Side-chain replacements in a minibinder against a YwpF-like protein

Target, a YwpF-like protein from Bacillales (possibly a single domain): MSLLKTFKMLSMTLVQGDQTIAIPLVDGIIINQENSHRSWILEMYVDKKDSTIFEQYNGSGELVEVKVVISYPENEPASFEVAVYAVKEIGDYVSVLLKGMLIRTRRKYALQLLTELVQDGLTGEKLITRFENDMRQRPHLKKDSAEI

Starting binder, 84 residues: EEFFNFEFTIEDLENPDYLILRLRLYRILGKADSGEGISFKEAFKRMEKVYKEALKNAKTEEAKKYIKKIYEEAKKEIEERAKQ

Backbone model:
Amino acid sequence: MSLLKTFKMLSMTLVQGDQTIAIPLVDGIIINQENSHRSWILEMYVDKKDSTIFEQYNGSGELVEVKVVISYPENEPASFEVAVYAVKEIGDYVSVLLKGMLIRTRRKYALQLLTELVQDGLTGEKLITRFENDMRQRPHLKKDSAEI
Amino acid sequence: EEFFNFEFTIEDLENPDYLILRLRLYRILGKADSGEGISFKEAFKRMEKVYKEALKNAKTEEAKKYIKKIYEEAKKEIEERAKQ
């Protein structure tokens, strides 16, 4: 038996295409399952009326993007790609379990940066040098990181 | 306050019923431990109700045995906090 790190999940936002849906939480917990699987379990405890949207995903294997604020309200939201694997009614409330992985914002930035540098005509050593410098300096991209 | 120091097994993480049972007991314990919560007596009462419900829904003797283990762990934790 091992101790796993658990954290308070203060807010949850479901991302559907260009739209976001804030899910009012009664409570929420995030469990880090350690590095061997690099996966997390998210549990949200909600009023029954707020659980309906997750029923369609339950057990389907469909991945959805969620943004969560962990531990302190001033923390930047973390993005996860998760599947709903349990929805359990508990009196007037519902516990929804999701499992998945933290979306790596560094990787998404890198891919968009590389795309933009290639579109600007950079190749070879100039591309490599510019990419390496921009990964350190993190200039704003033509396509804003909020879309990535 | 933001951390729960309870142990989870791989079985708990792969079995929603056990995981949810632990989380229900943790929430009751948290209410008893807070300034705006319930008494420890009320917490024991609610924990016992949750435990009986879980036993009623258990399908195997092994499940019942593990559910009892989960309940005894939570009961011991609240008893230790009631001493403080």
């Amino acid at each position: 038996m091992s101790l796993l790190k658990t954290f308070k999940m203060l807010s949850m936002t479901l991302v559907q295409g260009d739209q976001t849906i804030a899910i009012p939480l009664v409570d929420g917990i995030i469990i880090n399952q350690e590095n061997s699987h690099r996966s997390w379990i998210l549990e949200m405890y909600v009023d029954k009326k707020d659980s309906t949207i997750f029923e369609q995903y339950n057990g389907s294997g469909e991945l959805v993007e969620v943004k969560v604020v962990i531990s302190y309200p001033e923390n930047e939201p973390a993005s996860f790609e998760v599947a709903v694997y349990a929805v359990k009614e508990i009196g007037d409330y519902v516990s929804v379990l999701l499992k998945g992985m933290l979306i790596r914002t560094r990787r998404k930035y890198a891919l968009q940066l590389l795309t933009e540098l290639v579109q600007d005509g950079l190749t070879g050593e100039k591309l490599i040098t510019r990419f390496e410098n921009d990964m350190r300096q993190r200039p704003h991209l033509k396509k804003d990181s909020a879309e990535i | 306050e933001e951390f729960f120091n309870f142990e989870f097994t791989i079985e708990d993480l792969e079995n929603p019923d056990y995981l949810i049972l632990r989380l229900r007991l943790y929430r009751i314990l948290g209410k008893a431990d807070s300034g705006e919560g319930i008494s420890f007596k009320e917490a024991f009462k609610r924990m016992e109700k949750v435990y009986k419900e879980a036993l009623k829904n258990a399908k195997t003797e092994e499940a019942k045995k593990y559910i009892k283990k989960i309940y005894e762990e939570a009961k011991k934790e609240i008893e230790e906090r009631a001493k403080q």

The site was mostly β-strand. The binder's first strand lay along the target's N-terminal strand, with binder F8 against target L4, T6 and I31. The binder's second helix presented L19, I20 and L23 to a surface including target I41, L97 and E43, while binder D17 and R27 formed salt bridges with target K88 and with target D27 and E43, respectively.

All structures and binding outcomes here were computed predictions, not measurements. Each round made replacements in the best binder so far, the parent sequence, and was compared with it.

Round 1. Introduced into the binder's N-terminal loop, E2→A was predicted to be neutral for binding. The glutamate had hydrogen-bonded to target Y72, whereas alanine rested against target K5 and F7, and binder F8 gained a backbone hydrogen bond to target S2. These changes may have offset one another. The parent sequence was kept.

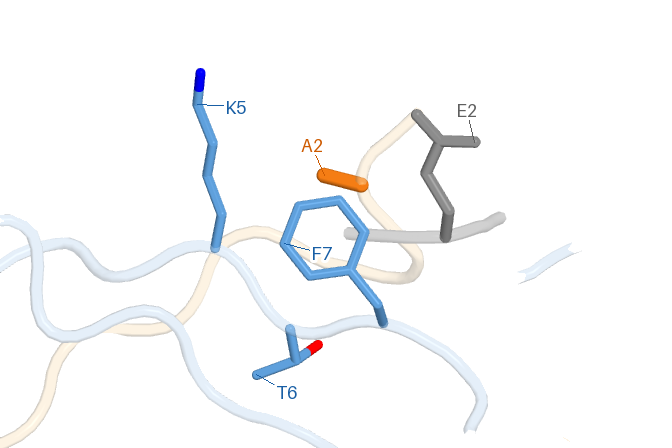
E2→A near target K5, T6 and F7, with the old binder overlaid on the new pose (old side chain gray, new orange, target residues blue). In every panel, a dashed line is a polar contact in that particular model; the text counts only contacts that most of the models share.

Round 2. The replacement modelled was G30→R, in the second helix, and it appeared to enhance binding. Glycine had made no steady contact. Arginine reached target D27 and formed a salt bridge, which probably outweighed its proximity to the positive target K8. Binder F4 and F8 also gained backbone hydrogen bonds with target T6 and S2. This became the parent sequence.

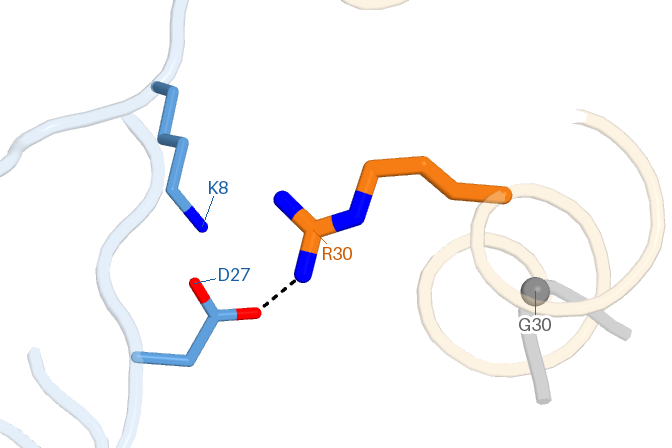
G30→R with target K8 and D27.

Round 3. For E1→T, E7→L and D17→Y together, the predicted verdict was unfavorable. Threonine lost the backbone hydrogen bond to target Y72, and leucine added target S2 to the strand's contacts with target M1 and L3. Tyrosine still touched target K88 but could not replace aspartate's salt bridge. Binder F4 also lost its backbone pairing with target T6. No single replacement could be blamed, and none was kept.

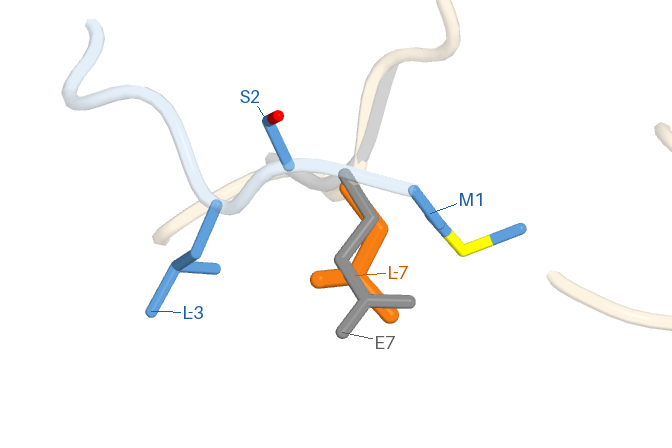
E7→L with target M1, S2 and L3.

Round 4. The model suggested that E1→L left affinity lower than before. Leucine only grazed target T6, where glutamate had made a backbone hydrogen bond to target Y72. Binder F4 and F6 lost their backbone pairing with target T6 and L4, so a greasy terminus may have unsettled the adjoining strand. It was dropped.

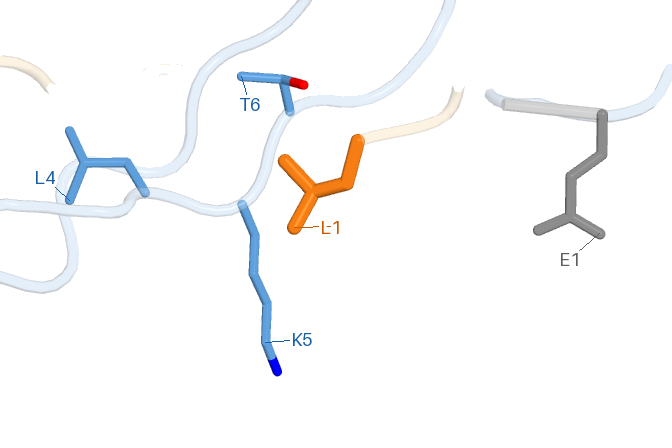
E1→L near target L4, K5 and T6, with the old binder overlaid on the new pose.

Round 5. Introduced together, N5→E, E14→N and I20→V were a predicted improvement. On the strand, glutamate kept target L3 and added target K5, a complementary charge. In the first helix, position 14 went from no steady contact to a backbone hydrogen bond with target Y85, as binder L13 also gained. The smaller valine retained isoleucine's contacts with target K88, S95 and L97. The credit could not be divided, and all three entered the parent sequence.

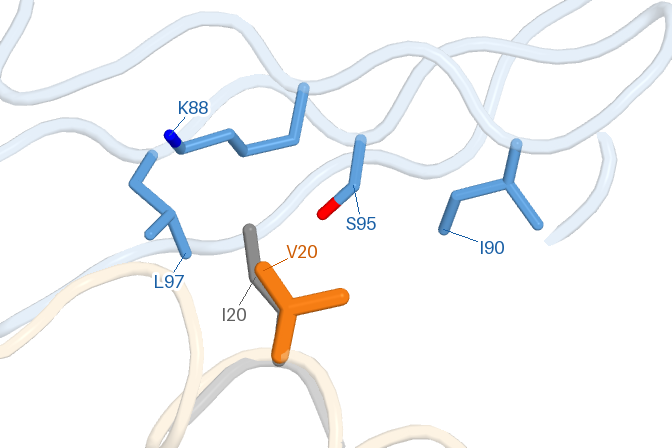
I20→V with target K88, I90, S95 and L97.

Round 6. Modelled as a pair, F3→Y and R22→Q appeared to enhance binding. Just before the strand, tyrosine lay against target K5 and F7, as phenylalanine had. In the second helix, glutamine gave up arginine's faint contact with target M1. A few contacts elsewhere disappeared, so the interface did not explain the gain. Both were carried forward.

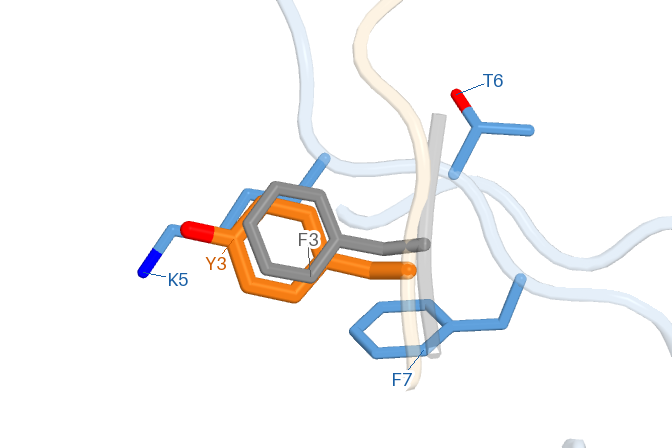
F3→Y with target K5, T6 and F7.

Round 7. For L13→D with L19→V, the predicted verdict was strongly unfavorable. Aspartate traded leucine's hydrophobic contact with target L4 for a salt bridge to target K99, while valine still reached target I41 and L97. Binder F6 and F8 lost their backbone pairing, and F8 lost target L4. Thinning this hydrophobic cluster plausibly loosened the strand, though either replacement could have been responsible. Both were rejected.

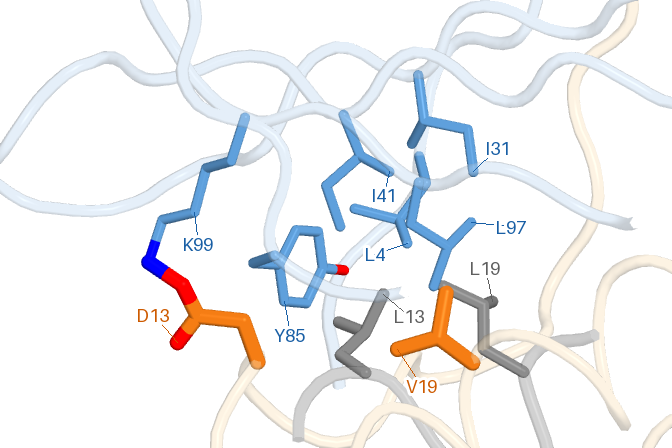
L13→D and L19→V with target L4, I31, I41, Y85, L97 and K99.

Round 8. The model suggested that E2→G left affinity about where it was. Glutamate had touched target Y72 and made a backbone hydrogen bond to target S71, and glycine made backbone hydrogen bonds to both. As with alanine, the acidic side chain seemed dispensable. The parent sequence stood.

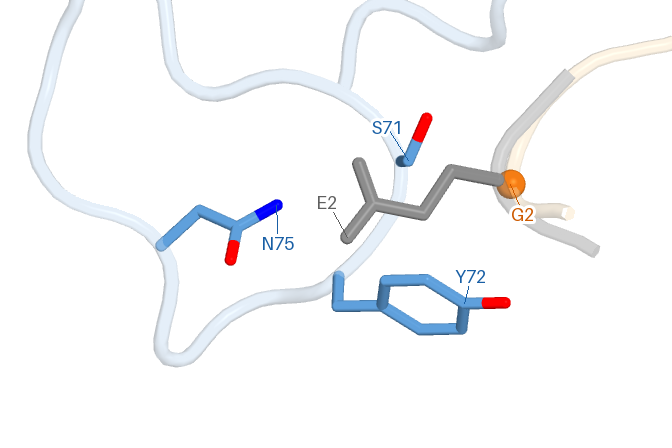
E2→G with target S71, Y72 and N75.

Round 9. Introduced alone, L19→F was a large predicted setback. The ring kept target I41 and L97 and added target I31, but binder F6, F8 and L13 all lost their interactions with target L4. The extra bulk probably crowded the junction of helix and strand, costing more than the new contact gave. Leucine stayed.

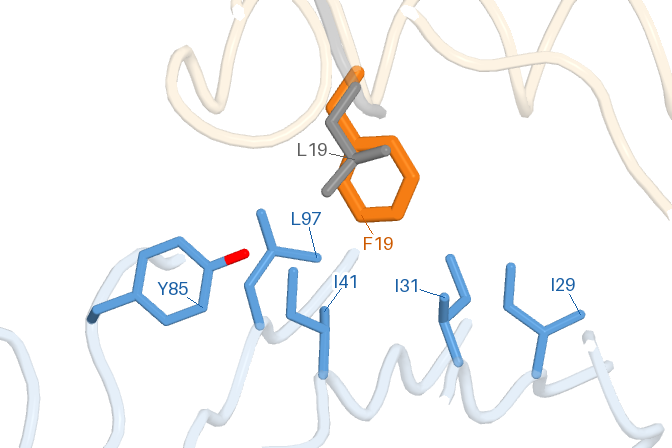
L19→F with target I29, I31, I41, Y85 and L97.

Round 10. Modelled together, E5→D and R24→K appeared to impair binding severely. The shorter aspartate scarcely reached target L3, which glutamate had lain against. In the second helix, lysine kept target Y45 and I90 but lost arginine's hydrogen bonds to target S95 and the Y93 backbone. Their separate costs were unresolved, and neither was kept.

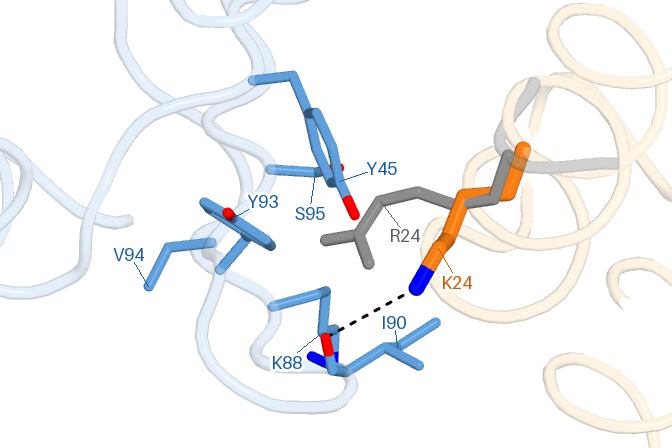
R24→K with target Y45, K88, I90, Y93, V94 and S95.

Round 11. For T9→V, just after the strand, the predicted verdict was neutral. Both side chains touched target M1, suggesting that the hydroxyl mattered little. The pose shifted, however: binder E1 moved toward target N75 and E76, and binder F4 lost its pairing with target T6. Threonine was retained.

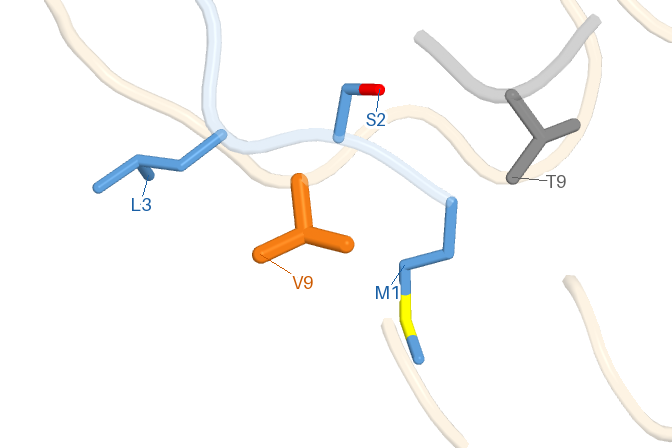
T9→V near target M1, S2 and L3, with the old binder overlaid on the new pose.

Round 12. The model suggested that L23→K left affinity far lower than before. Leucine had sat against target I29 and E43, but with lysine the binder could not be placed reliably. Despite the nearby acid, burying a charge beside target I29 was probably too costly. It was discarded.

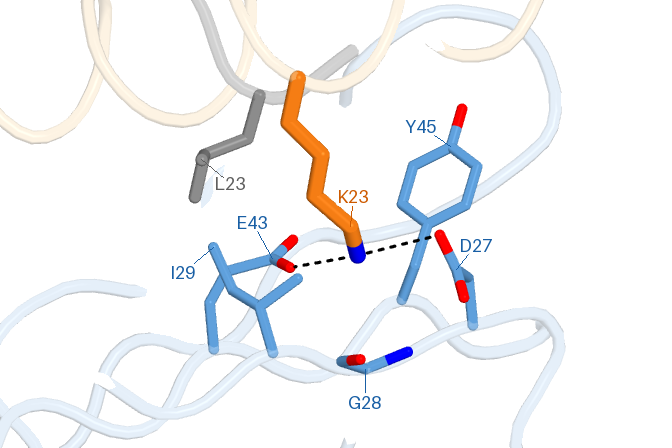
L23→K with target D27, G28, I29, E43 and Y45.

Round 13. Introduced into the parent sequence, E2→Q was a large predicted setback. The contacts with target S71 and Y72 vanished, leaving only a brush with target T6 and F7. Since alanine and glycine had been tolerated, lost charge could not account for this, and the cause remained unclear. Glutamate stayed.

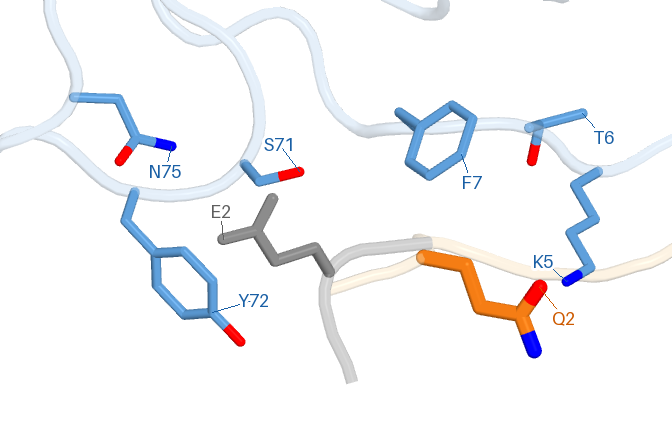
E2→Q with target K5, T6, F7, S71, Y72 and N75.

Round 14. The modelled pair was R24→S and R27→E, which appeared to impair binding. Serine lost arginine's hydrogen bonds and hardly reached target Y45 and I90. At position 27, salt bridges to target D27 and E43 gave way to like charges facing each other. That repulsion was a plausible, though not isolated, cause, and new salt bridges from binder E36 and K49 did not compensate. Both replacements were dropped.

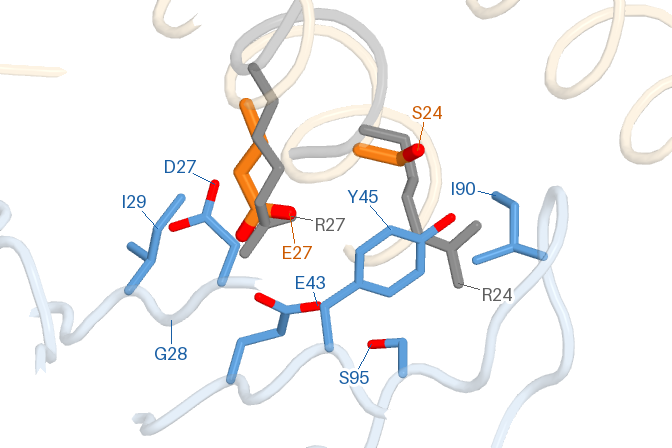
R24→S and R27→E with target D27, G28, I29, E43, Y45, I90 and S95.

Round 15. For R24→M, the predicted verdict was neutral. Methionine kept target Y45 and I90 without arginine's hydrogen bonds, while binder L13 and N14 regained backbone hydrogen bonds to target Y85. A long nonpolar chain seemed sufficient, which cast doubt on lost hydrogen bonds at position 24 as the cause in rounds 10 and 14. The parent sequence was unchanged.

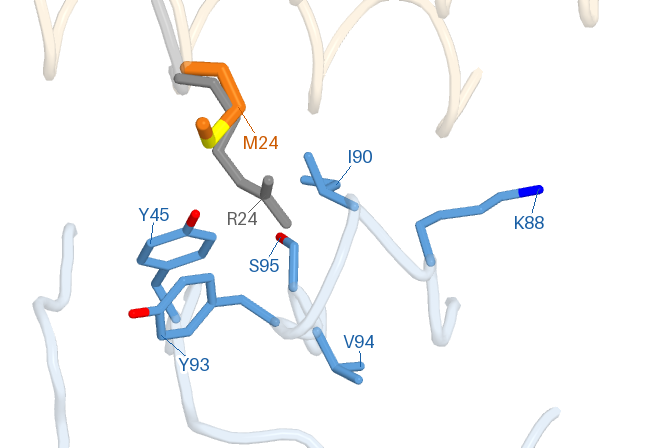
R24→M with target Y45, K88, I90, Y93, V94 and S95.

Round 16. The model suggested that E53→A, in the third helix, left affinity higher than before. Glutamate had touched target G91, whereas alanine met the hydrophobic target I90, probably a better match. Binder R24 also formed salt bridges with target D27 and E43, while binder R27 released target E43 and Y45. This became the parent sequence.

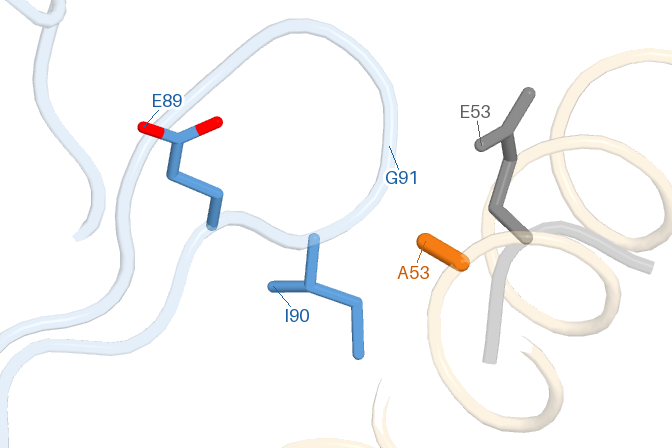
E53→A with target E89, I90 and G91.

Round 17. Introduced at the N-terminus, E1→Q was predicted to be neutral. Glutamine lost the backbone hydrogen bond to target Y72 and only skimmed target F7 and Y72. That bond therefore seemed expendable, and the cost of leucine here more likely lay in the disturbed strand. Glutamate was retained.

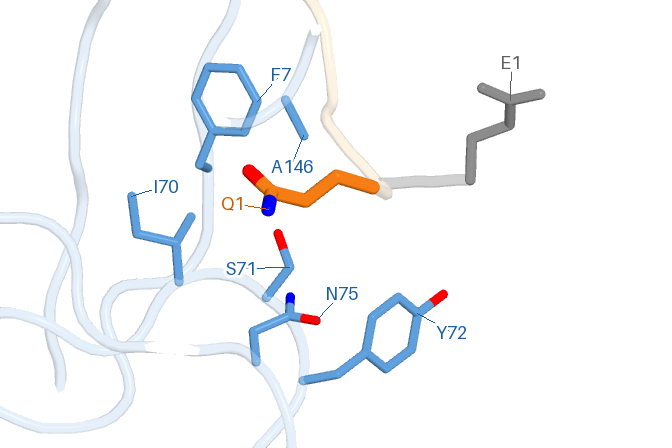
E1→Q near target F7, I70, S71, Y72, N75 and A146, with the old binder overlaid on the new pose.

Round 18. The replacement modelled was F6→Y, and it appeared to leave binding unaffected. Both residues paired with target L4 through the strand backbone, which an added ring hydroxyl would not be expected to alter. It was not adopted.

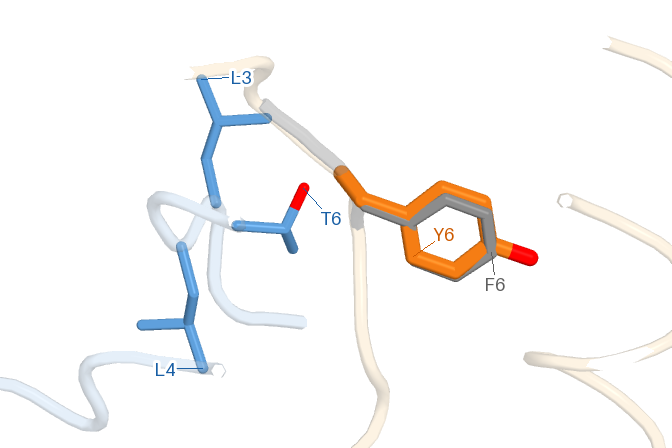
F6→Y with target L3, L4 and T6.

The best design came from round 16 and carried F3→Y, N5→E, E14→N, I20→V, R22→Q, G30→R and E53→A. It was predicted to bind far better than the start, with a confidently modelled interface.

Final binder: EEYFEFEFTIEDLNNPDYLVLQLRLYRILRKADSGEGISFKEAFKRMEKVYKAALKNAKTEEAKKYIKKIYEEAKKEIEERAKQ

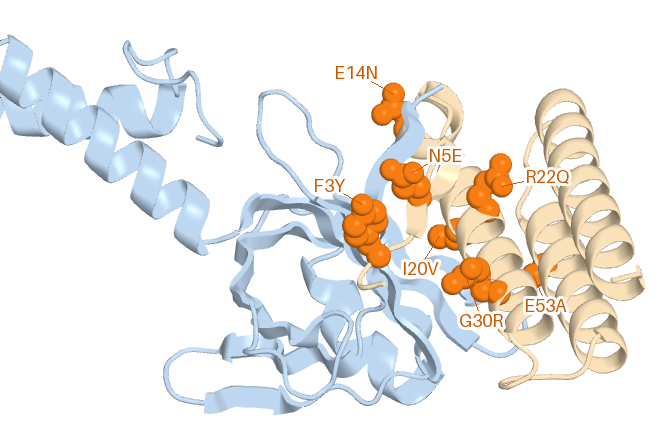
The final complex, with the target pale blue, the binder pale orange and side chains that differ from the start as orange spheres.

The predictions favored a binder that paired its backbone at positions 4, 6 and 8 with target T6, L4 and S2, supported by hydrophobic F8, L13, L19 and L23 against target L4, I29, I31, I41 and L97. Leucine was preferred to phenylalanine at 19 and to lysine at 23. Compact nonpolar residues at binder 20 and 53 suited the area around target I90, and binder 24 accepted a long arginine or methionine beside target Y45.

Around this core, the favored designs placed binder D17 opposite target K88 and arginines near target D27 and E43. Arginine at binder 30 helped when introduced, although its salt bridge was not evident in the final model. The predictions argued against leucine at binder 1, glutamine at 2 and, less certainly because they came with other replacements, acids at 13 or 27. Gaining a contact or salt bridge was not enough when the strand pairing and its hydrophobic support gave way.